The target is a HEAT repeat domain-containing protein from Actinomycetes, possibly just one domain of it.

Target sequence: MTSHEETIDWGELATAIGVDPNSGGDGVARRALAHLLGDEALRRAVDWYIDGRPAAEHARSVLWLLRPAPARARCAEIYRTDADPARRHLAVELLRVVATGEDLPLVGEFLADDDPAIQTWGVGVLDQLLFGDLVTVGEAAPYLRAAEEHPNPSVREKRAEMRAYLDRR

Starting nanobody binder, numbered sequentially rather than by an antibody scheme: QVQLVESGGGLVQPGRSLRLSCAASGYSISFYYAAWYRQAPGKQRELVASINIAGITYYADSVKGRFTISRDNGKNTVYLQMNSLKPEDTAVYYCNVDDPRYWGQGTQVTVSS

The two are predicted to dock like this:
Amino acid sequence: MTSHEETIDWGELATAIGVDPNSGGDGVARRALAHLLGDEALRRAVDWYIDGRPAAEHARSVLWLLRPAPARARCAEIYRTDADPARRHLAVELLRVVATGEDLPLVGEFLADDDPAIQTWGVGVLDQLLFGDLVTVGEAAPYLRAAEEHPNPSVREKRAEMRAYLDRR
Amino acid sequence: QVQLVESGGGLVQPGRSLRLSCAASGYSISFYYAAWYRQAPGKQRELVASINIAGITYYADSVKGRFTISRDNGKNTVYLQMNSLKPEDTAVYYCNVDDPRYWGQGTQVTVSS
């Protein structure tokens, strides 16, 4: 007897996410799992976490592991459009840990924001992207310069701390 | 440099209380999700409690109702108040601010008769 109700067609999945069926690794696995969960569920997981609903910690952990594009986009959307400052703050804090190189331009928006907490998470996003090798130093140069000269002392302090690993490169 | 220093552990009898402190430097604790973990000998490190930037907390079932996470942004410190301690709570306790690069040495809590 086969487990026919819960069988995944792994070949179909590879095709759907645009990878070689014989490929693997954690990047491919993250894409596959994000596809299986679906865009709408991943967007809702952001709001689930931000709203503090039951098991919000598990939703955060899944989003951190997967770093999925729909969730990153939802965080940016909440930041740009939500009327509630607390929801905007939580979206930016979450983005700091789920961002990929595609989110580098948001660093410019965060550093230019009037809110010191947003500014601080902005340099935090930059730090995570550089430490994780998700962007090059060349790509990050204008943001590194903006952080060095930033009026917020927390931003400048964080930028100075980043020298510990950037100077080794 | 980022540094987390845990303190406040010790040897206590069952039913007593301890308050753990995590002093952060290089981080402003008010801007980060913060958490306490524990690790008993031969076991994996487990999440005990967390607090996000809005003050929403999580507790593992084994400690819910007995432990309270809090923070003092003025002292850049996260606390774990541990009441009604049990021998099962014996472990090294670590704090973390949602950054796997930075772990301290932890603080030992031993609960025994």

All structures and outcomes here come from computed predictions, and no affinity has been measured.

What happens with S50D, in the binder's CDR2, where the serine hydrogen-bonds to target E57?

The result is a large predicted loss, and the starting design remains the template, the best design so far. The variant cannot be placed reliably on the target, probably because a hydrogen-bond donor gives way to a negative charge that repels E57.

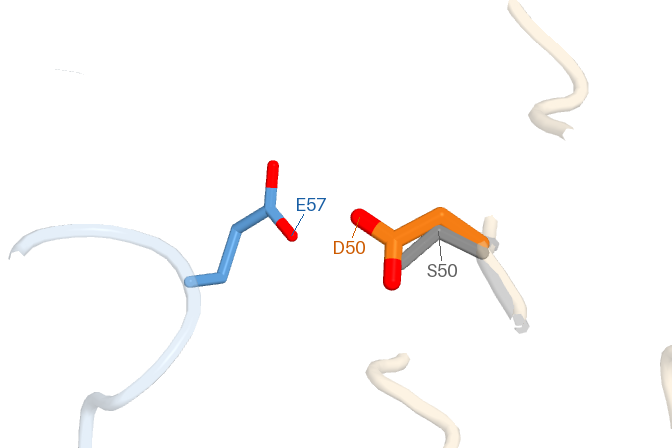
S50D is overlaid on the earlier pose, with the old side chain gray, the new one orange and target E57 blue. Only one of the repeated predictions is pictured each time, with dashes for its possible hydrogen bonds; some don't hold up in repeat predictions, and the text doesn't count them.

How does P100F fare, given that this CDR3 proline has no consistent contact with the target?

It ranks far better and becomes the template. F100 rests against target W64, and the salt bridge to target R60 passes from binder D98 to D99. Burying one aromatic ring against another likely helps, and losing the rigid proline may let the loop settle differently.

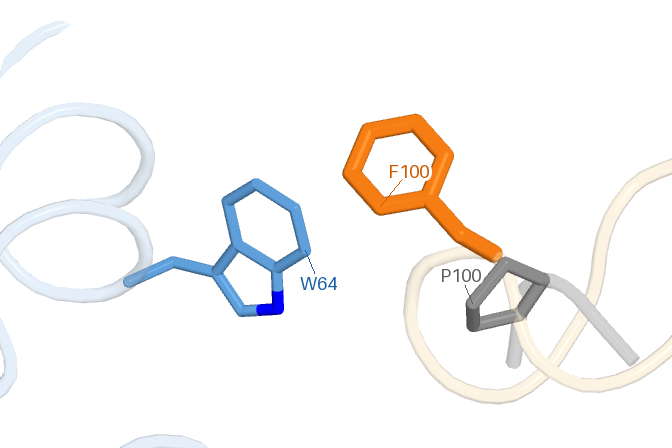
P100F is shown with target W64.

Binder Y32, in CDR1, lies against target R96. What does Y32M do?

It is expected to reduce affinity, so Y32 stays. Methionine still touches R96, and hydrogen bonds appear elsewhere, but binder F31 loses target A117 while binder I53 loses target H89 and L90. That lost packing may outweigh the additions.

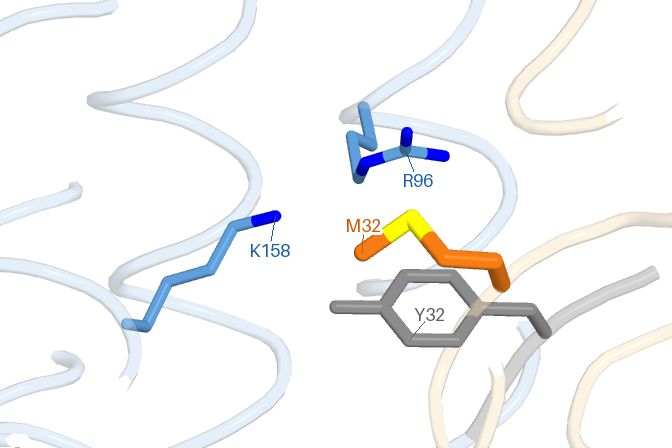
Y32M appears with target R96 and K158.

What follows from F100W, which enlarges the binder ring that meets target W64?

The variant ranks worse and is set aside. W100 touches target S61 as well as W64, but binder Y102 loses its hydrogen bond to target K158. The bulkier ring may nudge CDR3 out of its preferred position.

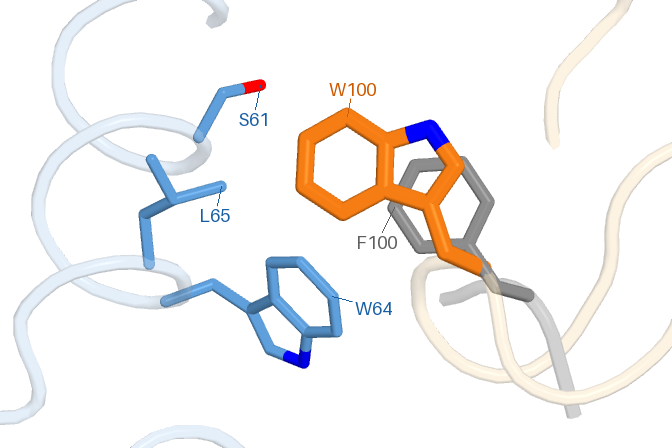
F100W is drawn with target S61, W64 and L65.

Binder Y32 touches target R96, D99 pairs with target R60, and Y102 hydrogen-bonds to target K158. How do Y32Q, D99E and Y102L fare together?

They are predicted to be very damaging, and the template is unchanged. No dependable bound arrangement emerges, so the contacts cannot show which substitution is responsible.

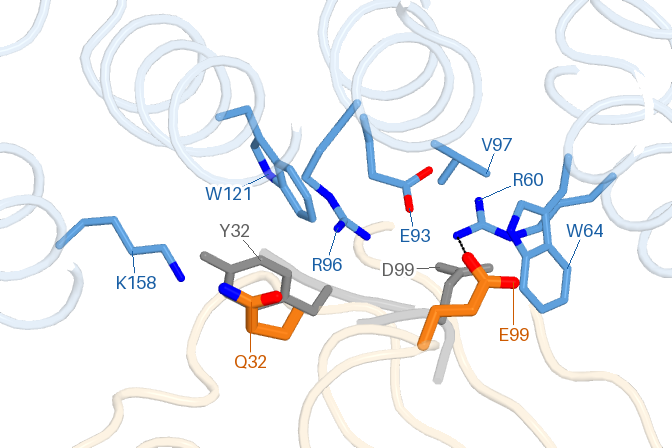
D99E and Y32Q are shown with target residues including R60, R96 and K158.

What about I56E, D98E, D99E and Y102D? In the template, I56 grazes target G52, D98 and D99 form salt bridges with target R96 and R60 respectively, and Y102 bonds to target K158.

By the model, this variant is far less likely to bind, and it is dropped. Its placement is uncertain. Extra negative charge may suit this glutamate-rich site poorly, or the longer acids may misalign the salt bridges.

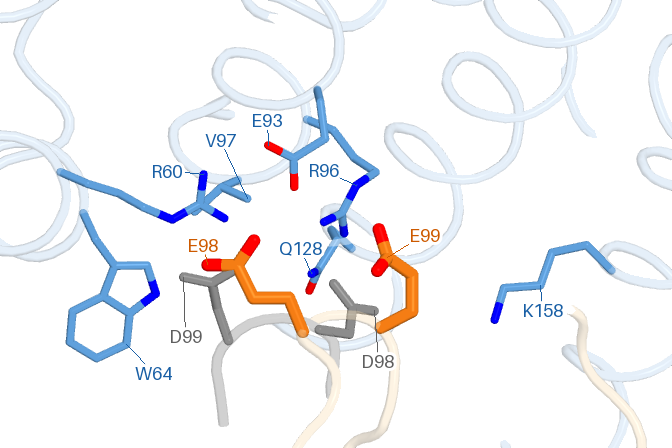
D99E and D98E are overlaid on the earlier pose near target R60, R96 and Q128.

What comes of F31Y, Y32T, D99W and R101K? Binder F31 lies against target A117, T120 and W121, Y32 meets target R96, and D99 and R101 pair with target R60 and D127.

A large predicted loss leaves the template in place. The model finds no convincing complex. Tryptophan cannot replace the D99 salt bridge, though any of the substitutions could contribute.

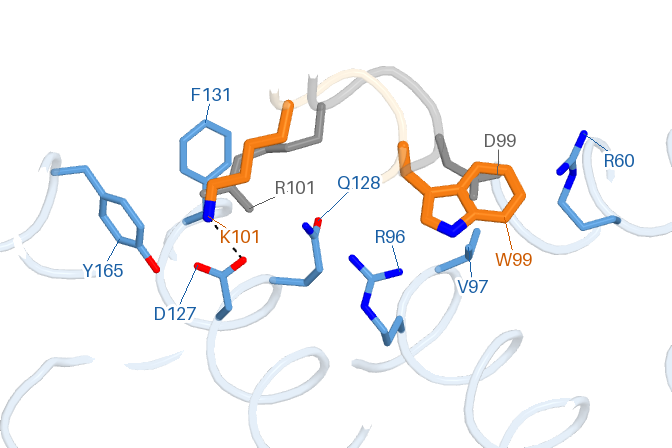
D99W and R101K appear with target residues including R60, D127 and F131.

Binder F31 contacts target W121, Y33 contacts target E57 and R60, and F100 contacts target W64. What is the effect of F31Y, Y33G and F100P?

The combination ranks far worse and is discarded, with no trustworthy binding geometry. Undoing the favorable P100F is a likely cause, and glycine also removes the side chain that hydrogen-bonds to E57.

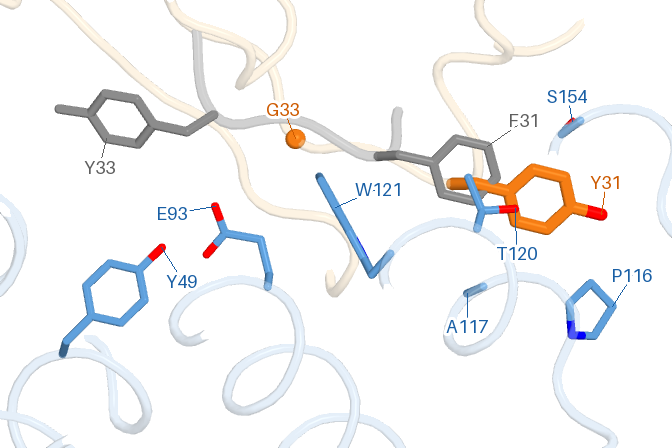
F31Y and Y33G are drawn with target residues including Y49, E93 and W121.

Suppose F31W, D99E and F100L are combined, at binder positions facing target W121, R60 and W64 respectively. What is expected?

Affinity is expected to fall sharply, so none is kept. The new residues retain those partners, and E99 adds a salt bridge to target R96. However, position 31 loses its backbone hydrogen bond to W121, binder I53 loses target L90, and binder Y102 loses target K158. Similar chemistry may not compensate for altered shape.

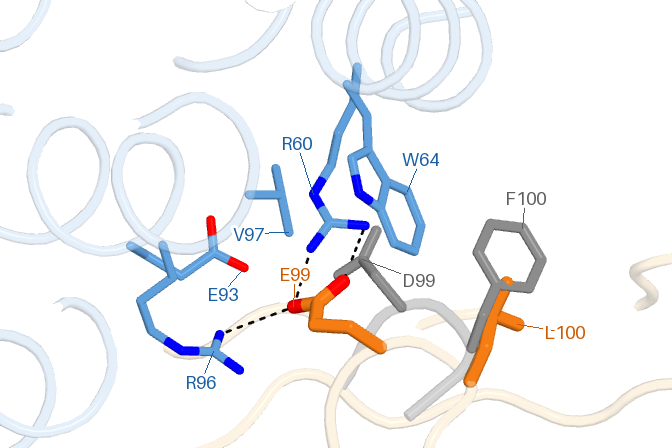
D99E and F100L are shown with target R60, W64, E93, R96 and V97.

Binder Y33 hydrogen-bonds to target E57 and leans on both it and target R60. How does Y33N compare?

It is predicted to be advantageous and joins the template. N33 keeps the hydrogen bond and the R60 contact, while binder Y58 gains a hydrogen bond to target H58. A compact polar side chain may fit more easily among these charges.

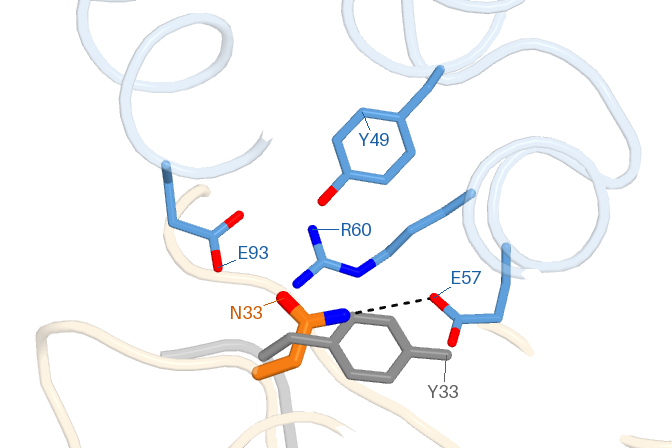
Y33N appears with target Y49, E57, R60 and E93.

What do S28T, I56Q and Y58D bring? Binder S28 has no regular partner, I56 touches target G52, and Y58 contacts target E57 and H58.

They bring a predicted gain, and all are carried forward. Q56 hydrogen-bonds to the backbone of target I50, and D58 to the backbone of target A56 and E57, while T28 remains unengaged. Satisfying exposed backbone groups plausibly helps, although no substitution is tested alone.

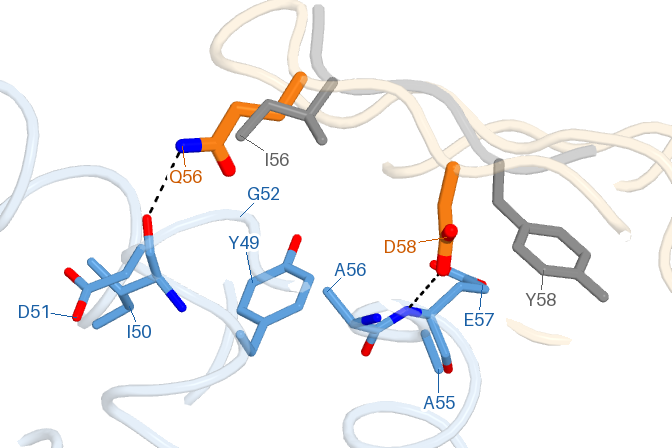
Y58D and I56Q are drawn with target residues including I50, A56 and E57.

Binder S30, in CDR1, makes no lasting target contact. Does S30E matter?

It is predicted to be tolerated, ranking about level, and the template keeps serine. Glutamate finds no partner either, which likely explains the indifference.

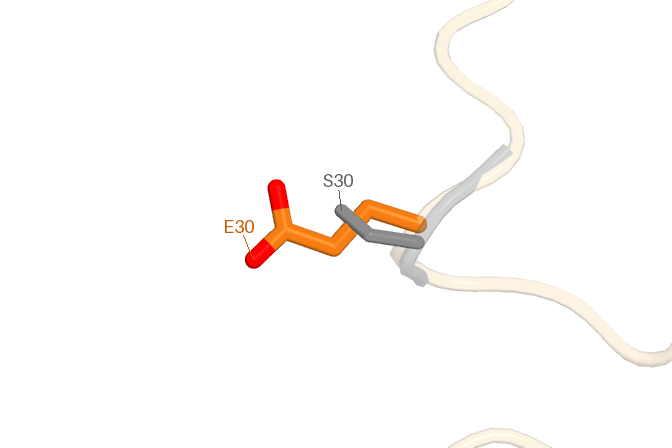
S30E is shown with no target residue near enough to draw.

What if S30E comes with F31Y, Y32Q and A34S? Binder F31 rests on target A117, T120 and W121, Y32 rests on target R96, and S30 and A34 lack stable contacts.

This set is expected to enhance affinity and becomes the template. Y31 retains T120 and W121, and its added hydroxyl allows a hydrogen bond to target S154. Q32 only brushes the target, and E30 and S34 stay unengaged. Binder T28 and N33 gain hydrogen bonds to target E161 and Y49. This wider polar network may explain the result, but credit belongs to the group.

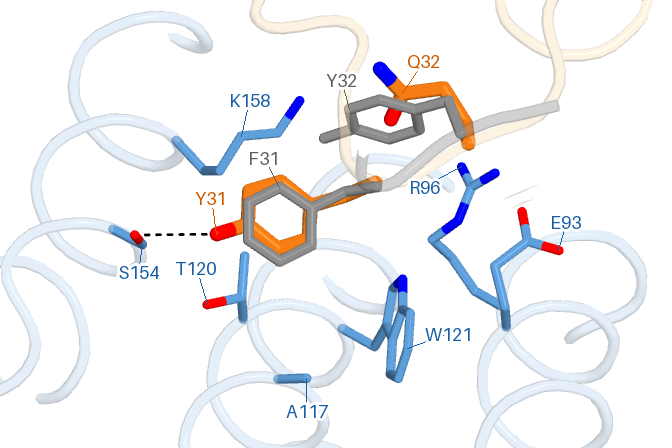
F31Y and Y32Q appear with target residues including R96, W121 and S154.

How do the reversions T28S, Y31F, N33Y and F100P fare? Binder T28 bonds to target E157 and E161, Y31 to target S154, and N33 to target Y49, E57 and R60, while F100 touches target S61 and W64.

They rank far worse, and the template stands. No reliable complex is predicted. Reversing Y33N and P100F, each favorable alone, probably accounts for much of the loss.

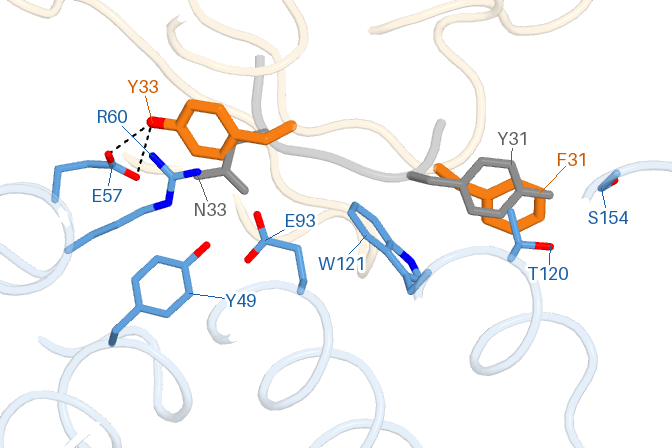
N33Y and Y31F are shown with target residues including Y49, E57 and S154.

Binder Y31 contacts target W121 and S154, D58 bonds to the target backbone, and D99 pairs with target R60 close to target E57 and E93. What results from Y31W, D58N and D99K?

Predicted binding is essentially unchanged, and the variant is not adopted. W31 keeps W121 but lacks the S154 bond, and N58 preserves the backbone bonds. K99 forms a salt bridge with E57, although it sits near the positive R60. This mixed patch seems able to accommodate either charge, though the substitutions could offset one another.

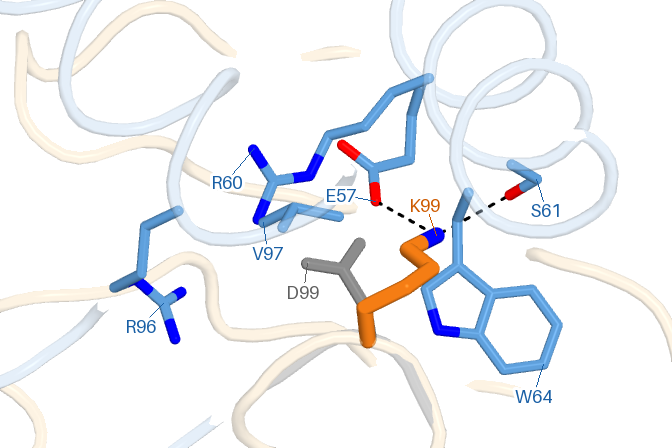
D99K is drawn with target residues including E57, R60 and W64.

What is the effect of A54Y, D58T and R101I? Binder A54 touches target L90, D58 bonds to the backbone of target A56 and E57, and R101 pairs with target D127 while lying against target F131.

The predicted loss is large, so the template is retained. The variant has no well-defined position on the target. Isoleucine cannot form the salt bridge, and tyrosine may crowd L90, but these causes cannot be separated.

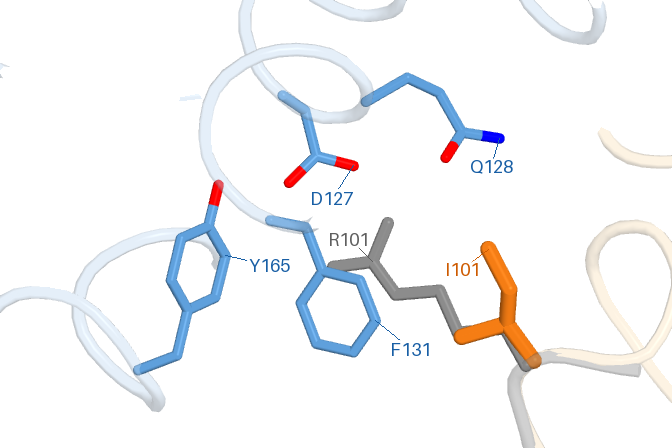
R101I is overlaid on the earlier pose with target D127, Q128, F131 and Y165.

Binder D98 forms a salt bridge with target R96 and a hydrogen bond with target Q128, yet lies near the negative target D127. What does D98R do?

It is predicted to be severely damaging and is rejected. The model settles on no credible arrangement. Arginine probably repels R96, and its charge or bulk may outweigh any attraction to D127.

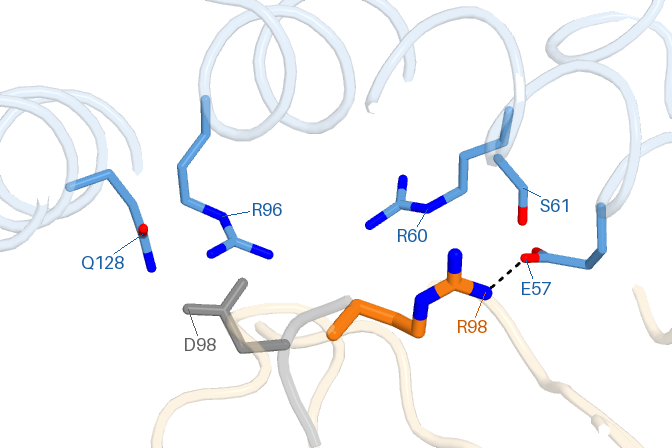
D98R appears with target residues including R60, R96 and Q128.

The best design overall is the template completed by S30E, F31Y, Y32Q and A34S, which also carries S28T, Y33N, I56Q, Y58D and P100F. It ranks far better than the start, and its interface is confidently predicted.

Final sequence: QVQLVESGGGLVQPGRSLRLSCAASGYTIEYQNSAWYRQAPGKQRELVASINIAGQTDYADSVKGRFTISRDNGKNTVYLQMNSLKPEDTAVYYCNVDDFRYWGQGTQVTVSS

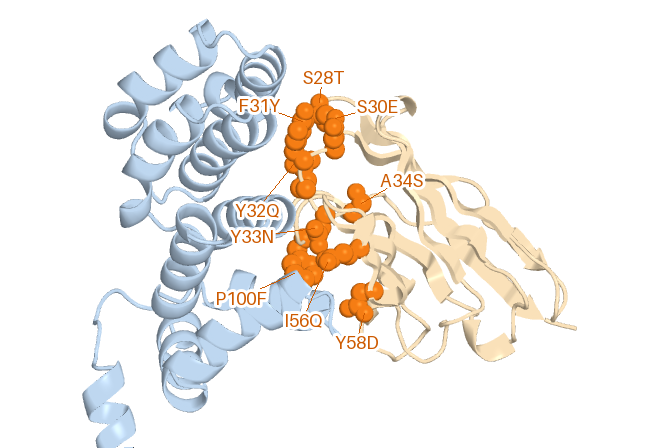
The whole final complex shows the target in pale blue and the binder in pale orange, with side chains that differ from the start as orange spheres.

Against this target, the predictions most clearly favor phenylalanine at binder position 100 against target W64, a compact polar asparagine at 33, serine at 50 bonding to target E57, and aspartate at 98 paired with target R96. Single substitutions support each of these choices.

Grouped substitutions suggest that the binder also benefits from polar side chains at 56 and 58 that reach the target backbone, tyrosine at 31 against target W121 and S154, and arginine at 101 paired with target D127. In the modelled interface, binder I53 and A54 supply hydrophobic packing around target L90, and binder T28 bonds to target E157 and E161. Position 30 appears permissive, and 99 accepts lysine in one combination.

The predictions argue against aspartate at 50, arginine at 98, methionine at 32, and proline or tryptophan at 100. Glutamate at 99 also deserves caution, since every variant carrying it ranks far worse, although it is never tried alone.